The target was a CGCGG family rSAM-modified RiPP protein from Natrinema: MSETASDVEPVTRRDHEASWSANLEGPEHAANRELVVEQAKDAIDATATGFHVNLVTHGEHGRPESYLWEELEAAFEGVRLEYVDRCGCGGHVTRAHVGDD

The starting design was an antibody Fv: VH: DVQLQESGPSLVKPSQTLSLTCSVTGDSRRRRQYSWIRKFPGNRLEYMGYVYSKGETYYNPSLKSRISITRDTSKNQYYLDLNSVTTEDTATYYCANGRGDYWGQGTLVTVSA VL: DIVLTQSPATLSVTPGNSVSLSCRASQSVSSYLHWYQQKSHESPRLLIKFASILESGIPSRFSGSGSGTDFTLSINSVETEDFGMYFCQQSLNRNSTFGGGTKLEIK

Modelled complex:
Amino acid sequence: MSETASDVEPVTRRDHEASWSANLEGPEHAANRELVVEQAKDAIDATATGFHVNLVTHGEHGRPESYLWEELEAAFEGVRLEYVDRCGCGGHVTRAHVGDD
Amino acid sequence: DVQLQESGPSLVKPSQTLSLTCSVTGDSRRRRQYSWIRKFPGNRLEYMGYVYSKGETYYNPSLKSRISITRDTSKNQYYLDLNSVTTEDTATYYCANGRGDYWGQGTLVTVSA
Amino acid sequence: DIVLTQSPATLSVTPGNSVSLSCRASQSVSSYLHWYQQKSHESPRLLIKFASILESGIPSRFSGSGSGTDFTLSINSVETEDFGMYFCQQSLNRNSTFGGGTKLEIK
């Protein structure tokens, strides 16, 4: 697998017609867990049905299952979440598989 | 490829509930968040809130006690209810997707006795 | 709330000349700043997202720059269809806000 950090992009308003990795480890995310949650939702919303997005989050926020996954499941119907692994950067990677709502 | 259309009354009396519908047509597979925005006389824009397709919402704190945004995914429609309106709620109301690349035409709602 | 202050309020320009519009945020919004155009009796149209990324279908005479608190929309060689209102919007948080707008009008 290509290193997640090498393919990581900032969350943007562009659509992704392929699977990608979203950077939620920026300086603005470090002290702002609410921003991480909101931008994780934006990343999923930007991802075409049938693809996934890897959500790369700071280790300092703890495991994403504890604070992030409930929020994503509350926002989206057709999304399946899996924990992939810690990235080489020390963060956590959640893979969100985007399905039909 | 996505089109949004607002509909609802153009005149509402003070103290009543303003109710608007946003109808979404076209390919909306990647558009799961929809927002309401209003433009007051004098060109001031106010973000009102959003809803995701599963029903999660966020509301502007200035409106929190009066606003409700809901949806009917089978009709691909999104609704705004604003309770207890006053003349200060007179505005053009827009629906938009969360990214802001698609907007409805807007509908002017006048609140007047 | 993060306040966005746009200046000038009105900008008069002869078609063919270039202009710059300013948007200043009361606190850093990083690059989460977007620009919209709104002509009379039309809905807003997204021009620039994330400070500098041109939206698909927008003419290349539009460009954006800035980060943090100071942002600029530039229009190189203004055309007659460019007249109207221009708004900035921040999306750093869920309580998104808009600037007060700059009216671009014919001189």
């Amino acid at each position: 697998m290509s290193e997640t950090a090498s393919d990581v992009e900032p969350v943007t308003r562009r659509d992704h017609e392929a699977s990608w990795s979203a950077n939620l480890e920026g300086p603005e995310h470090a002290a702002n867990r609410e921003l991480v949650v909101e931008q994780a939702k934006d990343a999923i919303d930007a991802t075409a049905t049938g693809f996934h997005v890897n959500l790369v989050t700071h280790g300092e926020h703890g495991r994403p299952e504890s604070y992030l996954w409930e929020e994503l499941e509350a926002a989206f119907e057709g999304v399946r979440l899996e924990y992939v692994d810690r990235c080489g950067c020390g963060g956590h990677v959640t893979r969100a598989h985007v399905g039909d709502d | 490829d996505v089109q949004l259309q607002e509909s609802g009354p153009s005149l509402v009396k003070p103290s009543q509930t303003l109710s608007l519908t946003c109808s979404v047509t076209g390919d909306s597979r990647r558009r799961r968040q929809y927002s309401w925005i209003r433009k007051f006389p004098g060109n001031r824009l106010e973000y009102m809130g959003y809803v995701y397709s599963k029903g999660e919402t966020y509301y502007n704190p200035s409106l929190k006690s009066r606003i409700s945004i809901t949806r009917d995914t089978s009709k691909n429609q999104y609704y705004l209810d604003l309770n207890s309106v006053t003349t200060e709620d007179t505005a053009t109301y827009y629906c938009a997707n969360g990214r802001g690349d698609y907007w409805g035409q807007g509908t002017l709602v006048t609140v007047s006795a | 709330d993060i306040v966005l202050t746009q200046s000038p309020a009105t900008l008069s320009v002869t078609p063919g000349n270039s202009v710059s519009l300013s948007c200043r945020a009361s606190q850093s919004v990083s690059s989460y700043l977007h620009w919209y155009q709104q002509k009379s009796h039309e809905s807003p149209r997204l021009l620039i997202k994330f400070a500098s990324i041109l939206e698909s279908g927008i003419p290349s005479r539009f460009s954006g720059s800035g980060s943090g608190t100071d942002f600029t929309l530039s229009i190189n060689s203004v055309e007659t269809e460019d007249f109207g209102m221009y708004f900035c919007q921040q999306s750093l948080n869920r309580n998104s806000t808009f600037g007060g707008g700059t009216k671009l009008e014919i001189k």

Residues are numbered sequentially along each chain, with H: marking the heavy chain, L: the light chain and no prefix the target. All structures and binding changes were predicted by computation, and none was checked by experiment.

The site was largely acidic. Arginines of CDR-H1 and CDR-H3 paired with Asp15, Glu17, Asp45 and Asp101, while CDR-H2 lay against Lys41, Ala75 and Phe76. The light chain covered the loop residues Thr12 and Arg13 and a helical surface between Glu28 and Gln39. Each variant was built on the best design so far, called the working design.

H:K54I/H:R99Y was predicted to bind worse than the start. In CDR-H2, H:Ile54 still touched Ala75 and Phe76 but lacked the lysine's hydrogen bonds to the Glu73 and Ala75 backbone. In CDR-H3, H:Tyr99 gave up salt bridges to Asp15 and Asp45 and hydrogen-bonded to Arg13 and Asp42. Either loss could have outweighed the new bonds.

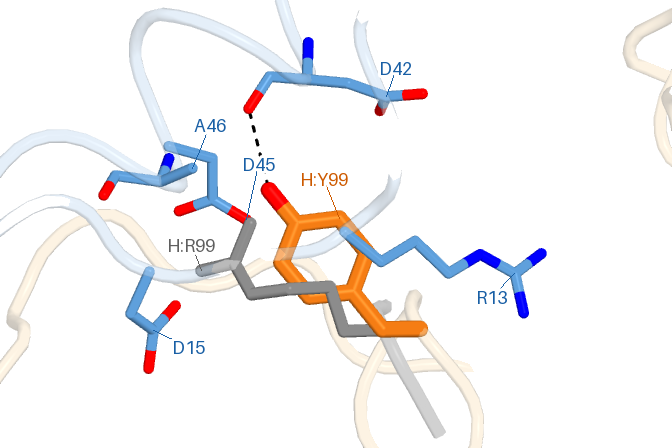
H:R99Y is shown with the old side chain gray, the new one orange, and target residues Arg13, Asp15, Asp42 and Asp45 blue. Dashes in these pictures mark polar contacts in a single prediction; only those that persist from model to model count as bonds in the text.

H:Y52F/L:F50S/L:R94Q underperformed by a wide margin in silico. The model could not place it reliably, so only the former contacts offered clues. H:Tyr52 had rested on Lys41, Ala75 and Phe76, L:Phe50 had covered Thr12 and Arg13, and L:Arg94 had paired with Glu34 and Glu38. A hydroxyl, a ring and a charge were removed together.

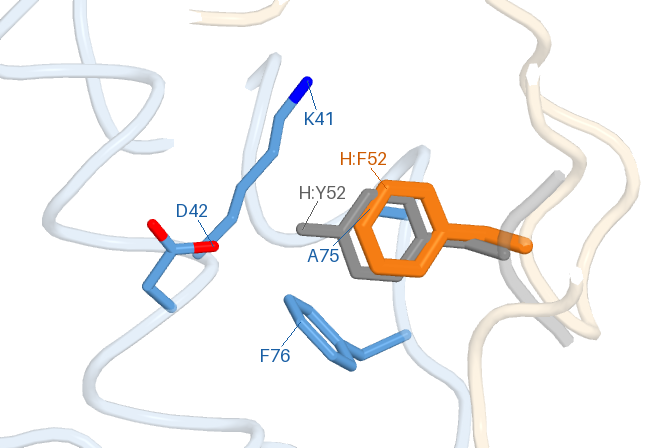
H:Y52F is shown beside Lys41, Ala75 and Phe76.

H:R30Y/H:K54R/H:G98V outperformed the start in silico and became the working design. In CDR-H1, H:Tyr30 traded salt bridges with Asp15 and Glu17 for a hydrogen bond to Glu17 and added packing against Ala46 and Thr47. H:Arg29 took up a salt bridge to Glu17, perhaps compensating. H:Arg54 behaved much as lysine had, and H:Val98, like glycine, only grazed Arg13. No single mutation could be credited.

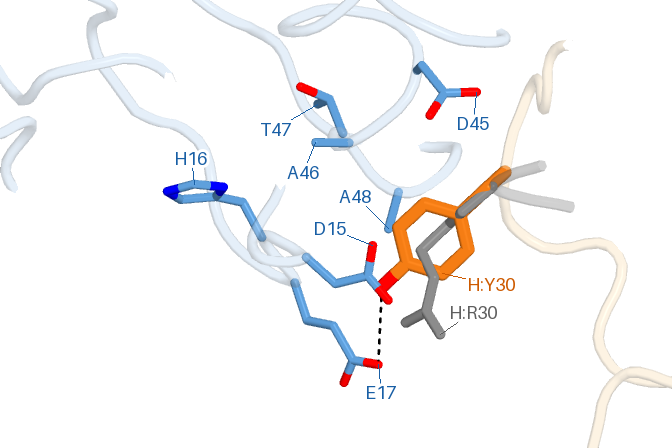
H:R30Y is shown with Asp15, Glu17, Ala46, Thr47 and Ala48.

H:Y30R/H:R99F was more likely to bind, by the model, and was carried forward. The restored H:Arg30 made little contact. H:Phe99 lost the arginine's salt bridge to Asp15 but lay against Arg13, Asp42, Asp45 and Ala46, while H:Gln33 gained a hydrogen bond to Asp45. Charged side chains also have nonpolar stems, so a ring may have suited this spot despite the surrounding charges.

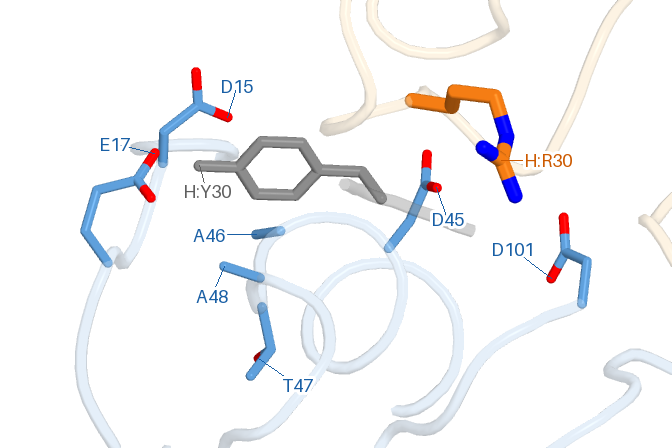
H:Y30R is shown near Asp15, Glu17 and Asp45.

H:S53A/H:F99H/L:R94S was predicted to bind far worse than the new working design, and gave no dependable complex. Alanine lacked the hydroxyl with which H:Ser53 had bonded to the Glu77 backbone, histidine made the ring at H:99 smaller and more polar, and serine shortened the CDR-L3 side chain that had leaned on Glu38.

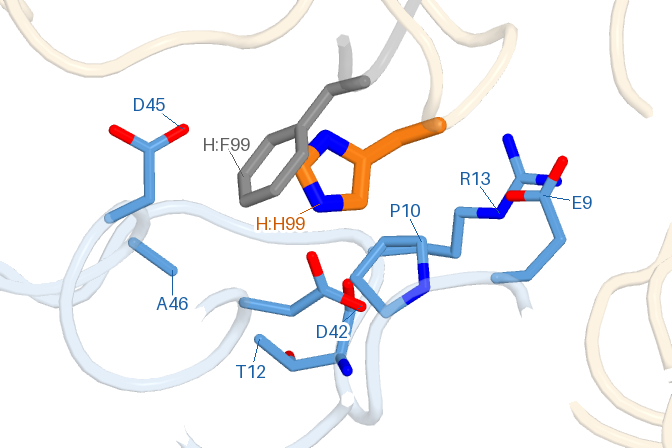
H:F99H is shown among Arg13, Asp42, Asp45 and Ala46.

H:R54W/L:H34F/L:I53L greatly underperformed in silico, and its placement was uncertain. H:Arg54 had run along Ala74 to Glu77 and bonded to the Glu73 backbone, a fit that rigid tryptophan might not reproduce. L:His34 had scarcely reached Arg13 and L:Ile53 had touched Thr12, but neither mutation could be excluded as a cause.

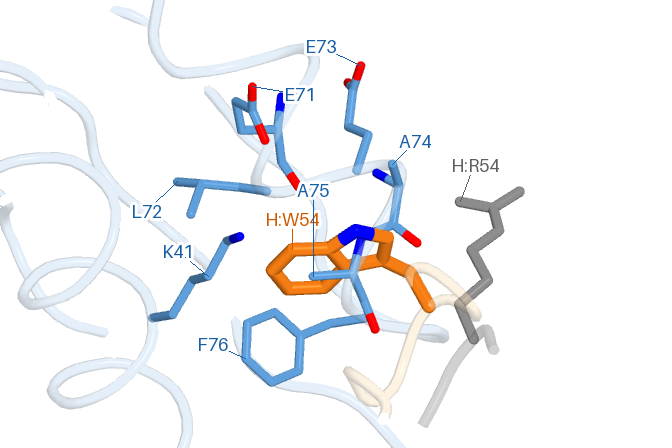
H:R54W is overlaid on the earlier design's pose, beside Glu73, Ala74, Ala75 and Phe76.

By the model, H:R31A/H:F99Y/L:L92Y was much less likely to bind. No reliable structure emerged. Alanine removed the charge that had paired H:Arg31 with Asp15, while the tyrosines added a hydroxyl to the packed H:Phe99 ring and bulk where L:Leu92 had met Leu35.

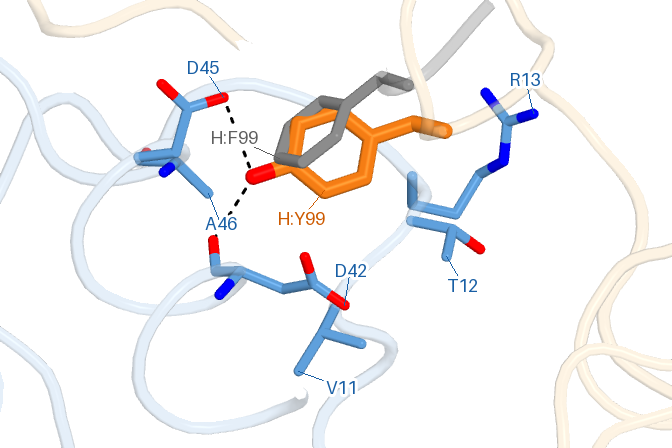
H:F99Y is shown with Arg13, Asp42, Asp45 and Ala46.

For H:F99H/L:L92G, the prediction was far worse binding, with no settled orientation. Glycine deleted the CDR-L3 side chain that had touched Leu35, and histidine replaced the phenyl ring beside Arg13 and Ala46. Nonpolar packing plausibly suffered in both places.

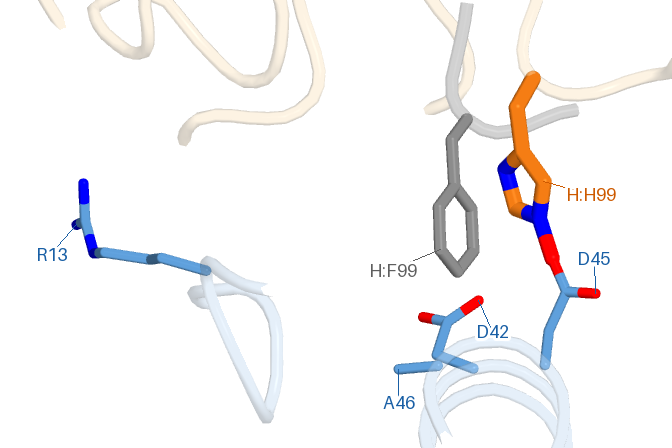
H:F99H is shown against Arg13, Asp42, Asp45 and Ala46.

H:R29K/H:R31I/H:F99Y also underperformed heavily in silico. The Fv shifted on the target, and neither H:Lys29 nor H:Ile31 kept its predecessor's salt bridge to Asp15. H:Tyr99 lay along Thr12, Arg13 and Arg14, away from Asp42 and Asp45. The disturbance extended to CDR-H2, where H:Tyr50 lost Glu38 and H:Tyr52 left Lys41 and Ala75 for Asp42 and Asp45.

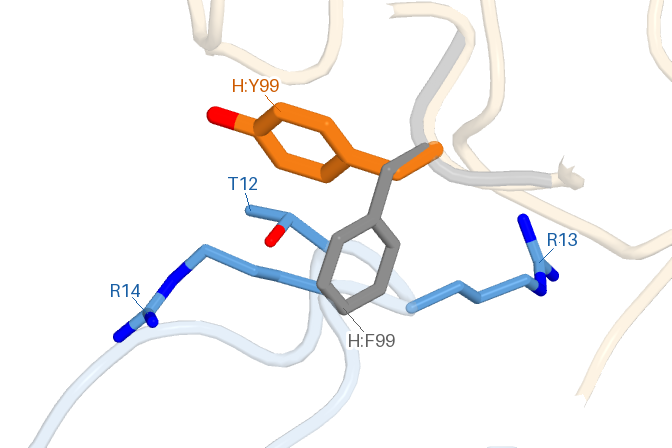
H:F99Y is shown near Thr12, Arg13 and Arg14, with the old binder laid onto the new pose.

H:F99V/L:Y32I/L:F50M was predicted to bind much worse and could not be positioned with confidence. Each mutation removed an aromatic ring. H:Phe99 and L:Phe50 had both contacted Arg13, while L:Tyr32 in CDR-L1 had touched Leu35 and made hydrogen bonds to Glu28 and Gln39 that an isoleucine side chain could not supply.

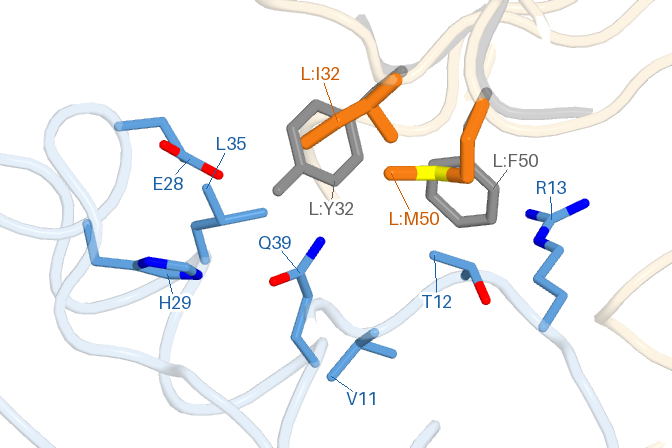
L:Y32I/L:F50M is shown with Thr12, Arg13, Glu28, Leu35 and Gln39.

The model rated H:Q33L/H:S53I/H:F99L far less likely to bind and left its geometry unresolved. Aliphatic side chains could not retain the hydrogen bonds from H:Gln33 to Asp45 or from H:Ser53 to the Glu77 backbone. Leucine kept H:99 nonpolar but lacked the flat face of phenylalanine.

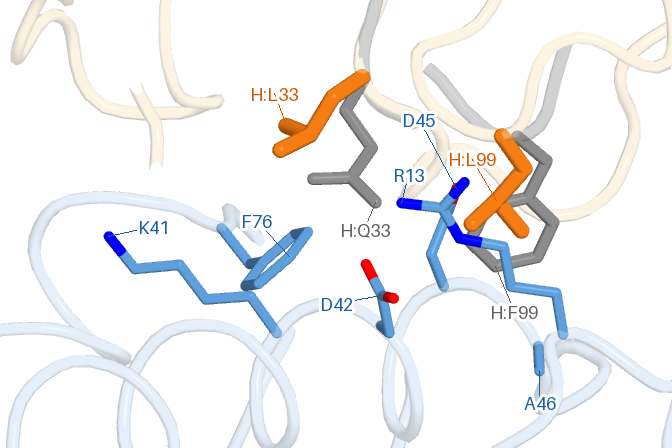
H:Q33L/H:F99L is overlaid on the earlier design's pose, near Arg13, Asp42, Asp45 and Phe76.

H:F99H/H:D101P/L:S30N markedly underperformed in silico. Of the phenylalanine's contacts, H:His99 kept only Asp42, and the framework residue L:Lys49 lost its hydrogen bond to the Arg13 backbone. L:Asn30 made closer contact with Glu28 than serine had. Lost packing at H:99 was a likely cause, although H:Pro101, which like the aspartate had no steady target contact, may have distorted CDR-H3.

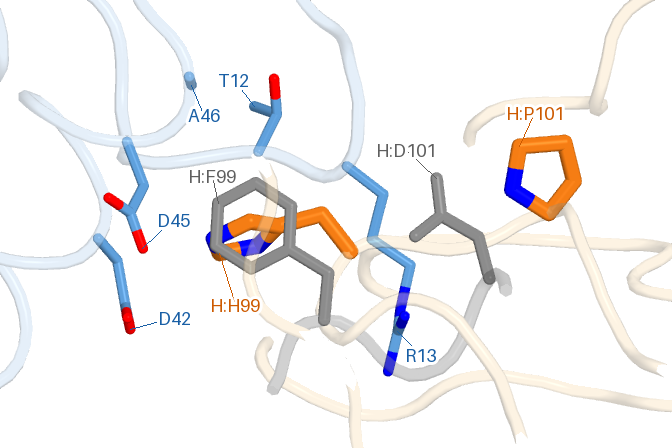
H:F99H/H:D101P is shown with Arg13, Asp42, Asp45 and Ala46.

H:R32G/H:Y50F/L:Y32V was far less likely to bind, by the model, which found no convincing arrangement. H:Arg32 had formed a salt bridge with Asp45, bonded to Thr47 and Thr49, and touched Phe76. Its side chain disappeared along with the hydroxyls linking H:Tyr50 to Glu38 and L:Tyr32 to Glu28 and Gln39.

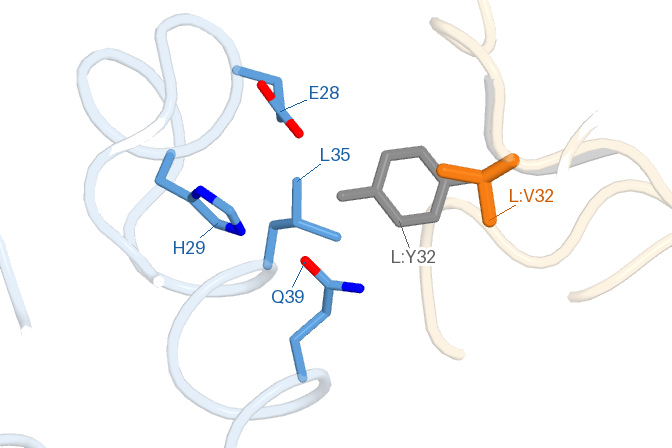
L:Y32V is overlaid on the earlier design's pose, beside Glu28, Leu35 and Gln39.

Much worse binding was predicted for H:R31N/H:S53D/L:Y32S, whose structure remained doubtful. Asparagine removed a positive partner of Asp15, aspartate risked repulsion where H:Ser53 had met Glu77, and serine was probably too short to reach the partners of L:Tyr32.

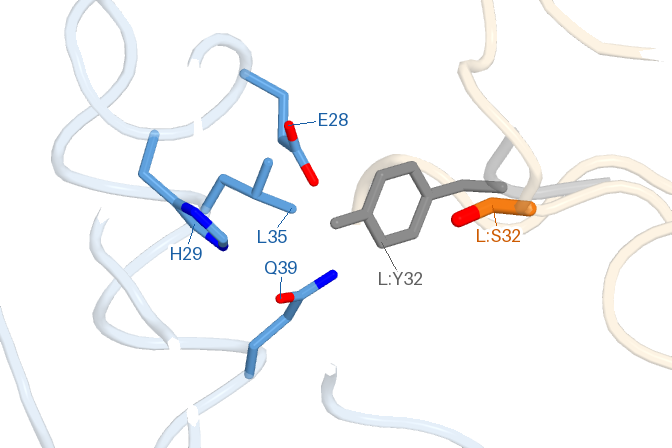
L:Y32S is shown facing Glu28, His29, Leu35 and Gln39.

H:S53L/H:V98D/L:K49Q severely underperformed in silico, without a trustworthy complex. Leucine put bulk where H:Ser53 had approached the backbone of Ala75 and Glu77. The other mutations, both near Arg13, made the Fv more negative, which may have been unfavorable against an acidic target.

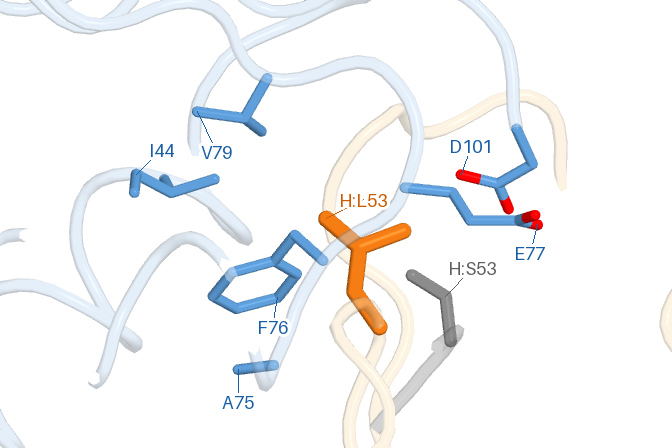
H:S53L is overlaid on the earlier design's pose, next to Ala75, Phe76 and Glu77.

H:R54H/L:F50Q/L:R94K was predicted to bind far worse, and its contacts could not be established. Histidine may have lacked the reach of H:Arg54 toward the Glu73 backbone, and glutamine removed the CDR-L2 ring over Thr12 and Arg13. Lysine preserved the charge beside Glu38, though with a different shape.

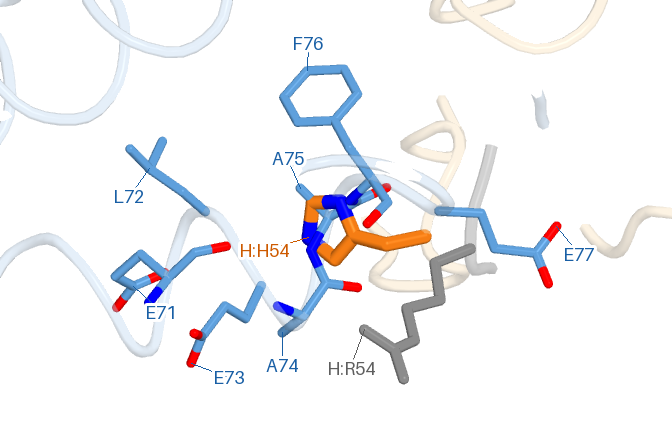
H:R54H is overlaid on the earlier design's pose, alongside Glu73, Ala75, Phe76 and Glu77.

H:R31K/H:R54K/L:S30F outperformed the working design in silico and replaced it. Whereas H:Arg31 had paired with Asp15, H:Lys31 paired with the target's Asp101, lay against its Phe76 and Val98, and bonded to the Glu77 and Gly99 backbone. H:Arg30 and H:Arg32 took over at Asp15. H:Lys54 kept the arginine's contacts, and L:Phe30 rested on Glu28, which serine had hardly reached. The rearranged CDR-H1 contacts may have contributed, but their effect was not isolated.

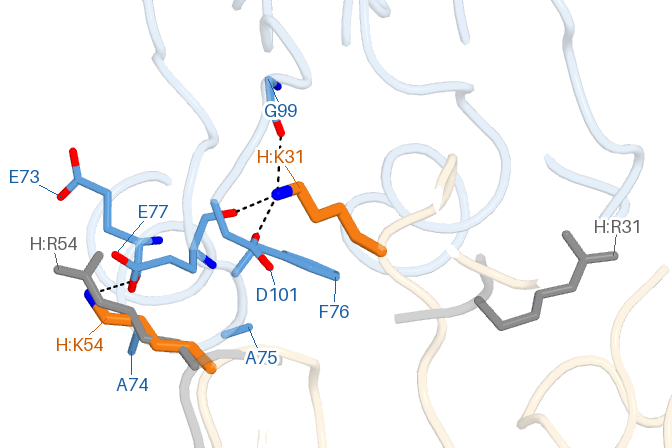
H:R31K/H:R54K is shown with the target's Glu73, Phe76, Glu77, Gly99 and Asp101.

The best design overall carried H:R31K/H:G98V/H:R99F/L:S30F and was predicted to bind far better than the start: VH: DVQLQESGPSLVKPSQTLSLTCSVTGDSRRKRQYSWIRKFPGNRLEYMGYVYSKGETYYNPSLKSRISITRDTSKNQYYLDLNSVTTEDTATYYCANVFGDYWGQGTLVTVSA VL: DIVLTQSPATLSVTPGNSVSLSCRASQSVFSYLHWYQQKSHESPRLLIKFASILESGIPSRFSGSGSGTDFTLSINSVETEDFGMYFCQQSLNRNSTFGGGTKLEIK

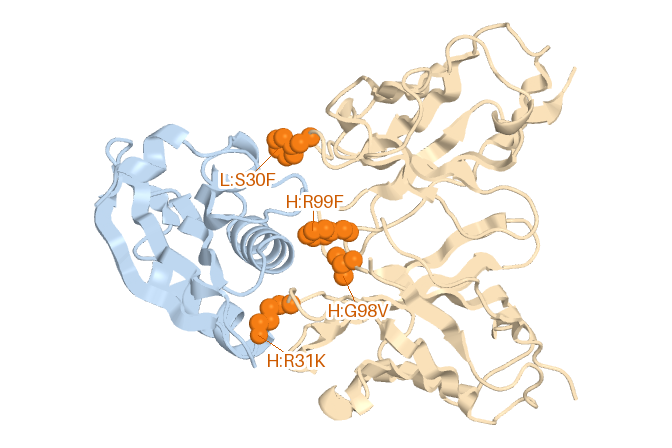
The final complex is shown with the target pale blue, the binder pale orange, and side chains that differ from the start as orange spheres.

Because mutations always came in groups, the preference at any one position remained an inference. The predictions favored a basic CDR-H1, with H:Arg30, H:Lys31 and H:Arg32 meeting the target's Asp15, Glu17, Asp45 and Asp101, and H:Gln33 bonding to Asp45. In CDR-H2 they favored tyrosines at H:50 and H:52 to bond with Glu38, a small serine at H:53, and a long, flexible lysine or arginine at H:54 along Glu73 to Glu77.

Packing appeared to matter alongside charge. The favored arrangement set H:Phe99 and L:Phe50 against Arg13, L:Tyr32 and L:Phe30 against Glu28, and L:Leu92 on Leu35, with L:Lys49 bonding to the Arg13 backbone and L:Arg94 pairing with Glu34. The predictions disfavored combinations that put tyrosine, histidine or an aliphatic residue at H:99, removed the rings at L:32 or L:50, replaced H:Ser53, or took the positive charge from H:31, H:32, H:54 or L:94.